# Nanobody mutations at the surface of a C40 family peptidase

A tyrosine projects from a helix of the target, a C40 family peptidase from Prevotellaceae, beside an arginine and a lysine, at the edge of an aromatic-rich site. The binder is a 125-residue nanobody. All structures, and all verdicts on whether a mutation helps, harms or leaves binding alone, come from computation rather than measurement.

Target sequence (possibly a single domain): MTGASLVDRAKDFLGRPYHYGSKGPSSFDCSGFTGYVYKSMNIKIGASSRDQWQEGIAIDDKEDVKVGDLVFFGSNSHYIGHVGIVCEVKGNGDFKFIHSSIARGVTISDIEDDYYTRKYRGARRILGDY

Starting nanobody: QVQLQESGGGLVQPGGSLRLSCAASGLTSSDYVMGWFRQAPGKEREFVAMILLSTGRTDYADSVKGRFTISRDNGKNTVYLQMDSLKPEDTAVYYCAADQGVIGNYHDPENYDSWGQGTQVTVSS

The two are predicted to dock like this:
């Protein structure tokens, strides 16, 4: 319910361009996008991807992610450089996420893409139980 | 795998110009971000400029805006850094970097998968 509503809101911004430091609504960087979408549902999260990486409940296995979870990417376990929102769970740890990417702006990408699989670091659940 | 080769470094007087080149091979899409970083002795590697190969969109560090210009050839396999009005503080090893679909902060060297070996630029005082 809340996760699906969050994602429906996020999809309103598909195609908005990436701009460094932007927090919406005309353009977004990665954490500005997730922050804006959560804020539109009256939920405040950290300003940067590294701050957001510290929030909510850690979701240890990719198989346990749910729609609305934050998903994080980085070059290693000590660096978080990117964040998105799970928008579709496909099963067996496969999912799609919506995020603001430099190449395509706000777009939907697939964790099965080798680039994102290699850089995946974990997920955080911000949304409570309903 | 992506391989990057820089060239064009050298010694130049203050106020002078140099043009750096970065030849890339192994690019698998048009979504690559290519960038220039520099590292002076005892300092951390810092962002200089980037270009998104698909659109030609660019960005620059504040310290080089108006003096440096990043560009690409028609084939998008070579990226250039034209450096004008060079200052002693521009002295550094310049590195070319590339990443497929860099997500997040392209100012951060940690986000780039591929790097060249570097080319020395020295602006003599």
């Amino acid at each position: 319910m809340t996760g699906a509503s969050l994602v429906d809101r996020a999809k309103d911004f598909l195609g908005r361009p990436y701009h460094y430091g932007s927090k919406g609504p005309s353009s977004f960087d990665c954490s500005g996008f997730t922050g804006y979408v959560y804020k539109s549902m009256n939920i405040k999260i950290g300003a940067s991807s590294r701050d957001q990486w510290q929030e909510g409940i850690a979701i240890d296995d990719k198989e346990d992610v749910k729609v609305g979870d934050l998903v994080f990417f980085g070059s290693n376990s000590h660096y978080i450089g990117h964040v998105g929102i799970v928008c579709e769970v496909k099963g067996n740890g496969d999912f799609k996420f919506i995020h603001s990417s430099i190449a395509r702006g706000v777009t939907i990408s697939d964790i099965e893409d080798d680039y994102y699989t290699r850089k995946y670091r974990g997920a955080r659940r911000i949304l409570g139980d309903y | 795998q992506v391989q990057l080769q820089e060239s064009g470094g050298g010694l130049v007087q203050p106020g002078g110009s140099l043009r750096l080149s970065c030849a890339a091979s192994g690019l698998t899409s048009s979504d690559y971000v290519m960038g220039w970083f520099r590292q002076a002795p005892g300092k951390e590697r810092e962002f200089v400029a980037m270009i998104l190969l698909s659109t030609g969109r660019t960005d620059y560090a504040d310290s080089v805006k108006g003096r440096f210009t990043i560009s690409r050839d028609n084939g998008k396999n070579t990226v250039y850094l034209q450096m004008d009005s060079l200052k002693p503080e521009d002295t550094a090893v310049y590195y070319c970097a590339a990443d497929q679909g860099v997500i997040g902060n392209y100012h951060d060297p940690e986000n780039y998968d591929s790097w060249g070996q570097g080319t020395q630029v020295t602006v003599s005082s």

Numbering is sequential along each chain, not an antibody scheme. The starting nanobody binds mainly through CDR3, which runs from the helical target residues Tyr115, Arg118 and Lys119, past His82 on a strand, to the loop residues Tyr18, Tyr20 and Tyr79. CDR1 and CDR2 meet the target loop bearing Ile102 and Ala103. Mutated residues always belong to the binder and lie in CDR3 unless noted. Each mutant is made from, and compared with, the best design so far, called the baseline.

## 1. Q100E/V102S

Gln100 rests against target Tyr115, while Val102 only grazes target Ile102 and Tyr115. The mutant is expected to enhance affinity and becomes the baseline. Glu100 keeps the contact, and Ser102 lies against target Tyr115 and Tyr116, with a backbone hydrogen bond to the latter. A small polar residue may settle closer than valine, and an acid plausibly suits the nearby basic residues.

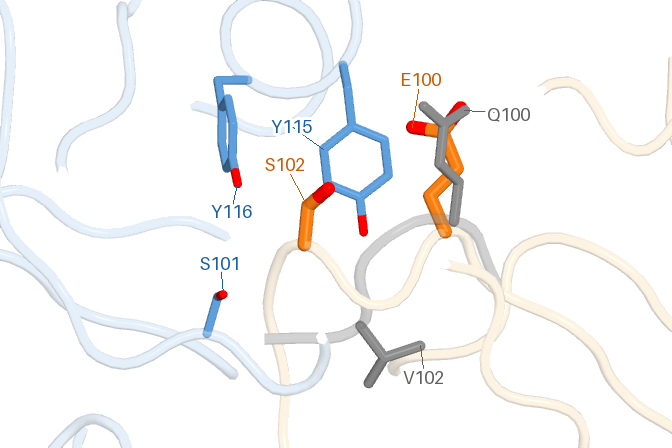
Q100E/V102S near target Ser101, Tyr115 and Tyr116, with the old binder laid onto the new pose, old side chains gray, new ones orange and target residues blue. Each close-up shows one of several predicted models, with close polar atoms joined by dashes; only those that persist from model to model count as bonds in the text.

## 2. I103K/G104N

Ile103 sits among target His82, Tyr115, Tyr116 and Lys119, and the Gly104 backbone hydrogen-bonds to His82. This pair ranks far lower. No reliable pose emerges, though a charge among aromatic rings and a side chain in place of glycine could each be costly.

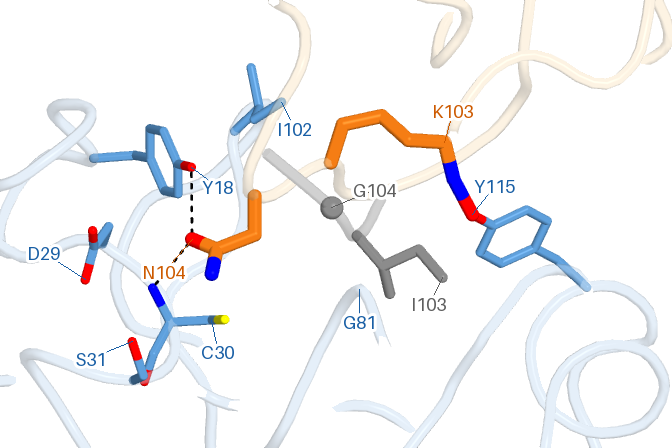
I103K/G104N near target Tyr18, Cys30, Gly81, Ile102 and Tyr115.

## 3. D31I/Y106V

Asp31 in CDR1 touches target Ala103 and forms a salt bridge with Arg104. Tyr106 lies against target Tyr18, Tyr20 and Ile102. The calculation strongly disfavors the mutant and cannot place it with confidence. Valine is probably too short to replace the ring, and isoleucine cannot form the salt bridge.

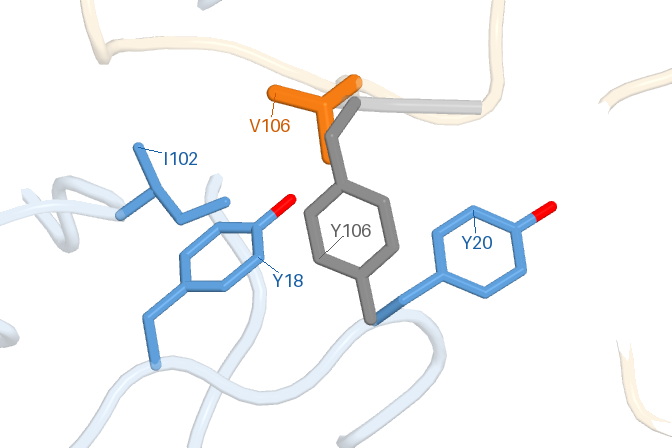
Y106V near target Tyr18, Tyr20 and Ile102.

## 4. D99M/N105L

Asp99 hydrogen-bonds to target Tyr115, and Asn105 leans on target Tyr20. Replacing them is predicted to diminish binding sharply. Both new side chains merely skim the target, and Asp31 loses its contacts, although Glu100 gains a salt bridge to target Arg118. The added nonpolar surface apparently finds little to pack against.

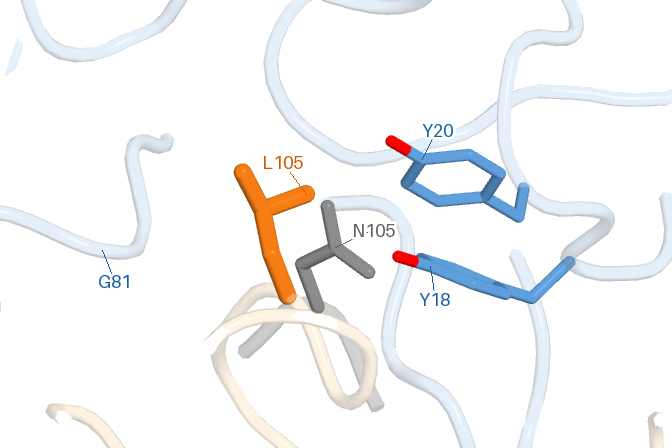
N105L near target Tyr18, Tyr20 and Gly81.

## 5. D31N/S102V

Asp31 (CDR1) pairs with target Arg104, and Ser102 contacts target Tyr115 and Tyr116. The mutant ranks lower. Asn31 makes no lasting contact, Val102 retains only Tyr115, and the salt bridge from binder Asp113 to target Arg118 disappears. The loss of polar contacts at either mutated position may be responsible.

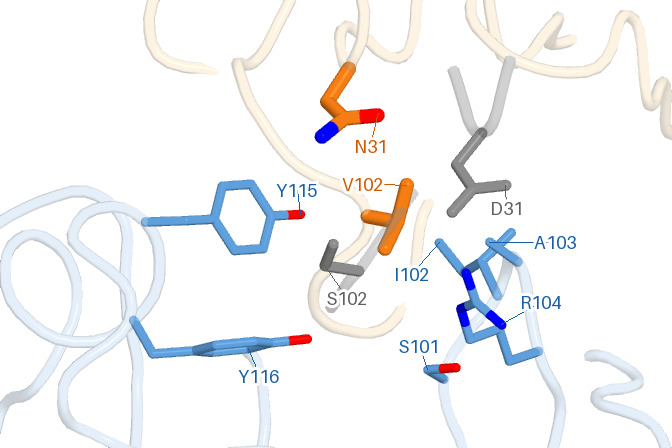
D31N/S102V near target Ala103, Arg104, Tyr115 and Tyr116.

## 6. D99N/S102D

Asp99 hydrogen-bonds to target Tyr115, and Ser102 to target Tyr116. This combination is predicted to boost binding and becomes the baseline. Asn99 now hydrogen-bonds to target Lys119. Asp102 hydrogen-bonds to target Ser101, pairs backbone to backbone with Ile102 and touches Ala103. CDR2 also gains contacts with target Ile102. Closer engagement of this loop seems to outweigh the loss of the Asp31 contacts, which are thus dispensable here.

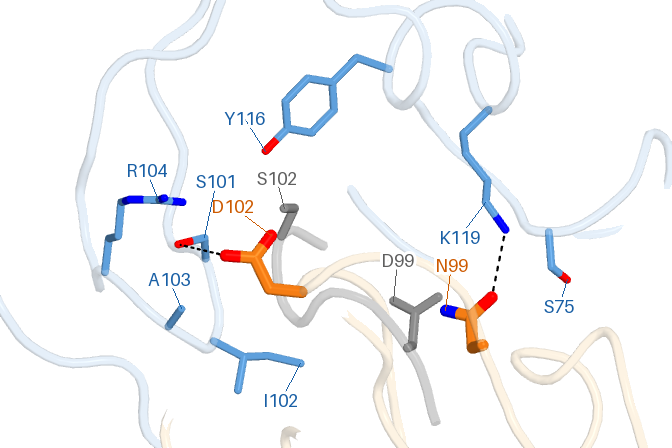
D99N/S102D near target Ser101, Ile102, Ala103 and Lys119.

## 7. G104Y/N111Q

Gly104 now only brushes target Tyr18, Gly81, His82 and Ile102, while Asn111 rests on target Tyr79. A large drop in affinity is expected. Tyr104 contacts Tyr18, Gly81 and His82, and Gln111 hydrogen-bonds to Tyr79, but Asp102 loses its hold on target Ile102 and Ala103. The bulky ring may push the neighboring CDR3 residues out of place.

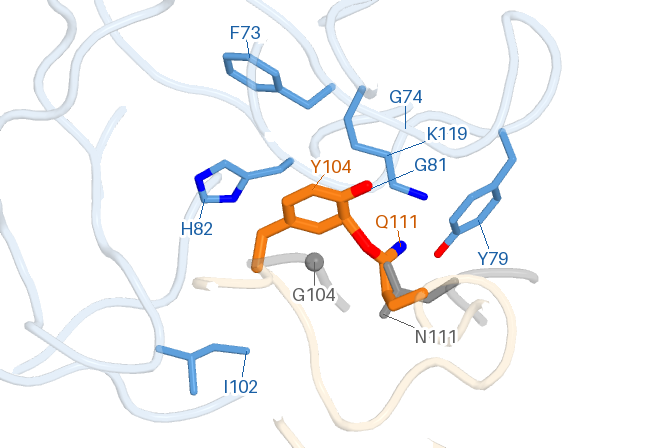
G104Y/N111Q near target Tyr79, Gly81, His82 and Ile102.

## 8. G101L/I103L

Gly101 lies loosely by target Tyr115, and Ile103 nestles among target Phe73, His82, Tyr115 and Tyr116. The mutant ranks far lower. Leu101 engages Tyr115, but Leu103 keeps only His82 and Tyr116. The pocket may be sensitive to branching, or the loop may need the flexibility of glycine.

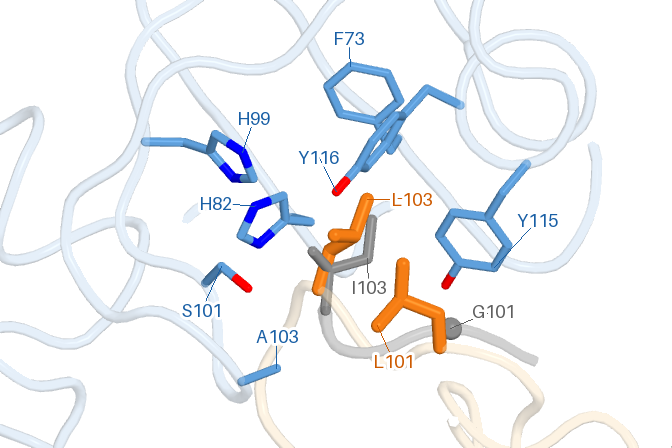
G101L/I103L near target Phe73, His82, Tyr115 and Tyr116.

## 9. L52F/D113K

Leu52 in CDR2 covers target Ile102 and Ala103, and Asp113 forms a salt bridge with target Lys119. The changes are strongly disfavored by the calculation. Phe52 keeps the same partners, whereas Lys113 finds no stable one. Repulsion from the basic helix is a likely contributor.

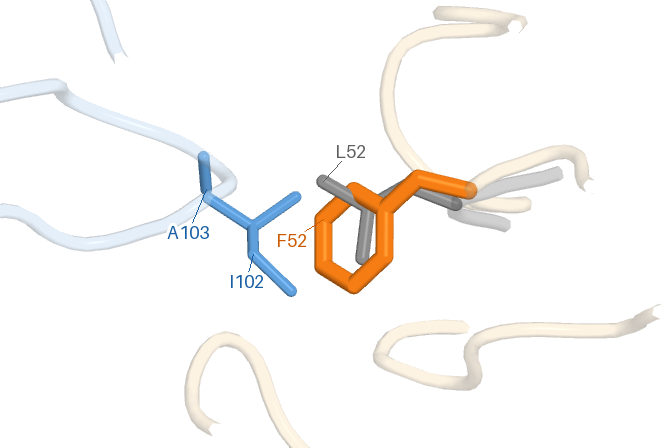
L52F near target Ile102 and Ala103.

## 10. I103S/E110V

Ile103 occupies the aromatic pocket. Glu110 forms a salt bridge with target Arg50, makes a backbone hydrogen bond to Ser75 and touches Tyr79. Predicted binding is greatly diminished. Ser103 touches target His82 and hydrogen-bonds to Tyr115 but no longer packs against Phe73 or Tyr116, and Val110 keeps only Tyr79. An underfilled pocket and the lost polar contacts probably both matter.

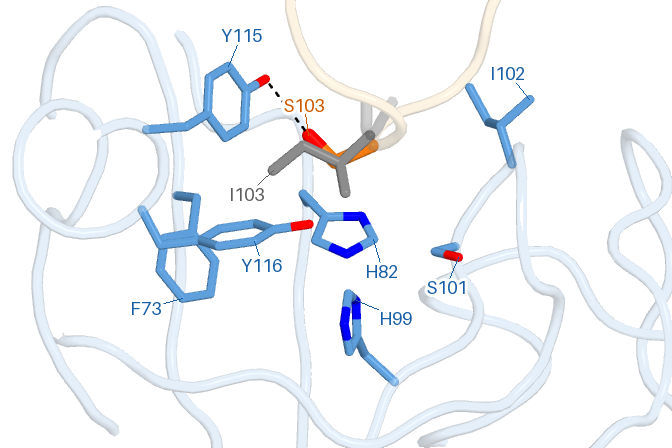
I103S near target Phe73, His82, Tyr115 and Tyr116.

## 11. D102V/N105S

Asp102 holds the target segment from Ser101 to Ala103, and Asn105 pairs its backbone with that of target Gly81. The mutant is expected to reduce affinity substantially. Val102 shifts to target Tyr115 and Tyr116, Ser105 shifts to Tyr20, and Glu100 loses its salt bridge to target Arg118. CDR3 appears to sit less well without its backbone anchors at these positions.

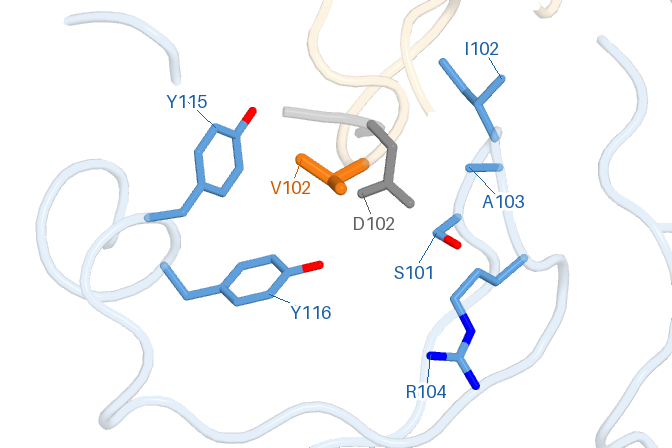
D102V near target Ser101, Ile102, Ala103, Tyr115 and Tyr116.

## 12. L52E/E110K

Leu52 (CDR2) lies on target Ile102 and Ala103, and Glu110 engages target Arg50, Ser75 and Tyr79. This mutant ranks far below the baseline. Glu52 keeps the same neighbors, and Lys110 retains only Tyr79. An acid against nonpolar residues and a lysine near an arginine are both plausible penalties.

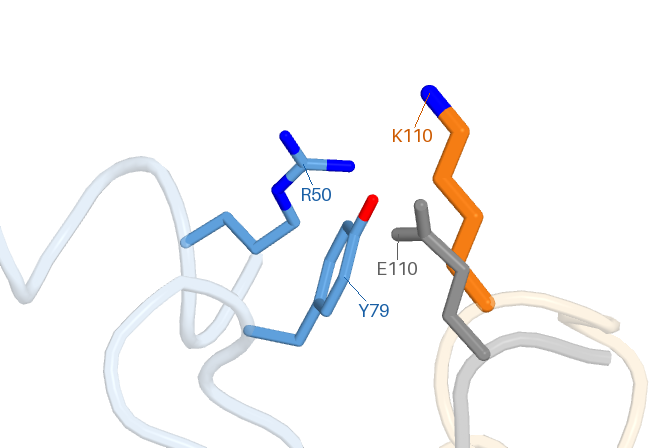
E110K near target Arg50 and Tyr79.

## 13. D59E/D102E

Asp59 in CDR2 scarcely reaches target Tyr20, while Asp102 contacts target Ser101, Ile102 and Ala103. Lengthening both acids is disfavored by the calculation. Glu59 stays peripheral. Glu102 gains a salt bridge to target Arg104 and contacts with Tyr115 and Tyr116, but gives up the backbone pairing with Ile102, and Glu100 loses target Arg118. The longer side chain may win new partners at the expense of the loop's fit.

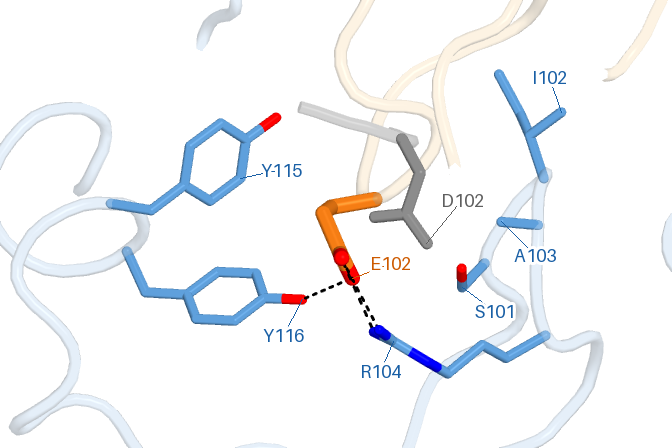
D102E near target Ser101, Ile102, Arg104, Tyr115 and Tyr116.

## 14. D59N/Y106W

Asp59 (CDR2) is marginal to the interface, and Tyr106 packs against target Tyr18, Tyr20 and Ile102. Affinity is expected to fall steeply. Asn59 has no steady partner. Trp106 keeps those of the tyrosine, but Asn105 loses target Gly81 and Leu52 loses target Ile102, suggesting that the larger ring disturbs its neighbors.

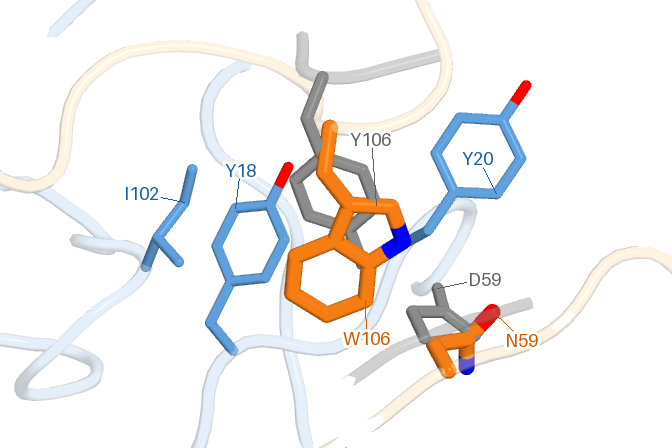
D59N/Y106W near target Tyr18, Tyr20 and Ile102.

## 15. L52V/I103W

Leu52 (CDR2) covers target Ile102 and Ala103, and Ile103 fills the pocket beside target His82. The calculation heavily disfavors this pair. Val52 hardly reaches its partners, while Trp103 keeps the pocket contacts and adds target Gly74 and Lys119. Weaker CDR2 packing may contribute, but the contacts alone do not explain so large a loss.

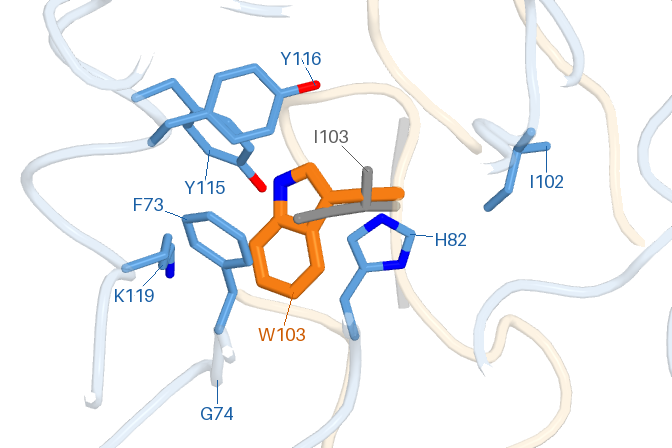
I103W near target Phe73, Gly74, His82, Tyr115, Tyr116 and Lys119.

## 16. R57H/N111W

Arg57 in CDR2 lies against target Tyr18 and hydrogen-bonds to the backbones of Tyr18 and Ile102. Asn111 touches only target Tyr79. The mutant ranks higher and becomes the baseline. His57 simply rests on Ile102, whereas Trp111 spreads across target Phe73, Gly74, Ser75, Tyr79, Gly81 and Lys119. Asp113 also gains contacts with target Asn76. The indole probably covers a surface left open by the target's glycines, although its effect is not separated from that of His57.

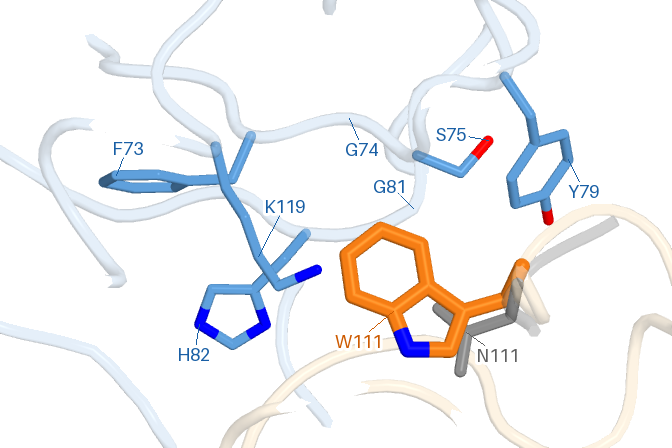
N111W near target Phe73, Gly74, Ser75, Tyr79, Gly81 and Lys119.

## 17. E100D/D102V

Glu100 touches target Tyr115 and pairs with Arg118, while Asp102 contacts target Ile102 and Ala103. The mutations are predicted to diminish binding. Asp100 adds a salt bridge to target Lys119 and Val102 keeps the contacts of the aspartate, but Asp113 loses target Asn76. These changes offer no clear explanation, though every mutant that introduces valine at 102 ranks below its baseline.

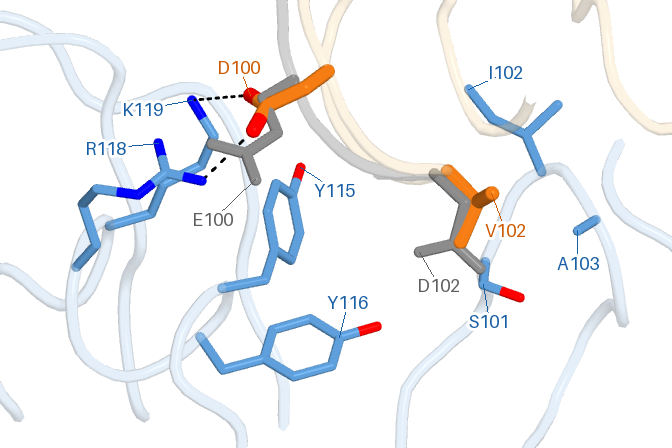
E100D/D102V near target Ile102, Ala103, Tyr115, Arg118 and Lys119.

## 18. D59N/W111E

Asp59 (CDR2) just brushes target Tyr20, and Trp111 covers the patch around target Gly74 and Tyr79. This mutant is expected to reduce affinity. Asn59 remains marginal, and Glu111 contacts only target Ser75 and Tyr79. Gly104 loses target His82, and Asp113 loses Asn76. Hydrogen bonds from the glutamate apparently cannot replace the broad packing of the indole.

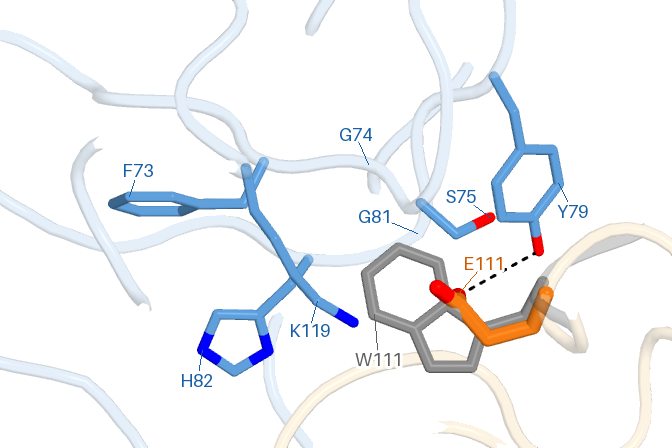
W111E near target Phe73, Gly74, Ser75, Tyr79, Gly81 and Lys119.

## What the predictions favor at this site

The best design is mutant 16, which differs from the start by R57H/D99N/Q100E/V102D/N111W. It ranks far higher than the starting nanobody, and its interface is predicted with confidence.

Final nanobody: QVQLQESGGGLVQPGGSLRLSCAASGLTSSDYVMGWFRQAPGKEREFVAMILLSTGHTDYADSVKGRFTISRDNGKNTVYLQMDSLKPEDTAVYYCAANEGDIGNYHDPEWYDSWGQGTQVTVSS

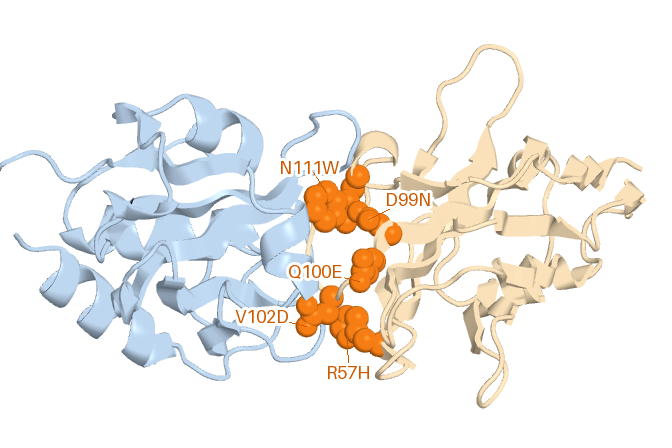
The final complex, with the target pale blue, the binder pale orange and side chains that differ from the start as orange spheres.

Because mutations come in pairs, preferences at single positions are inferences. The predictions favor a CDR3 with well-fitted nonpolar anchors: Ile103 among target Phe73, His82 and Tyr116; Tyr106 against target Tyr18, Tyr20 and Ile102; and Trp111 across the patch around target Gly74 and Tyr79. In CDR2, Leu52 and His57 cover target Ile102.

Between the anchors, the predictions favor small or polar residues, with glycine at 101 and 104, and Asp102 and Asn105 pairing with the target backbone. Glu100, Asp113 and Asn99 suit the basic helix bearing target Arg118 and Lys119, while Asp108 and Glu110 rest against target Tyr79.

The changes to avoid, by these calculations, are lysine at 110 or 113, valine or glutamate at 102, nonpolar residues at 99 and 105, added bulk at the glycines, and replacement of Leu52, Ile103 or Tyr106, even by similar side chains.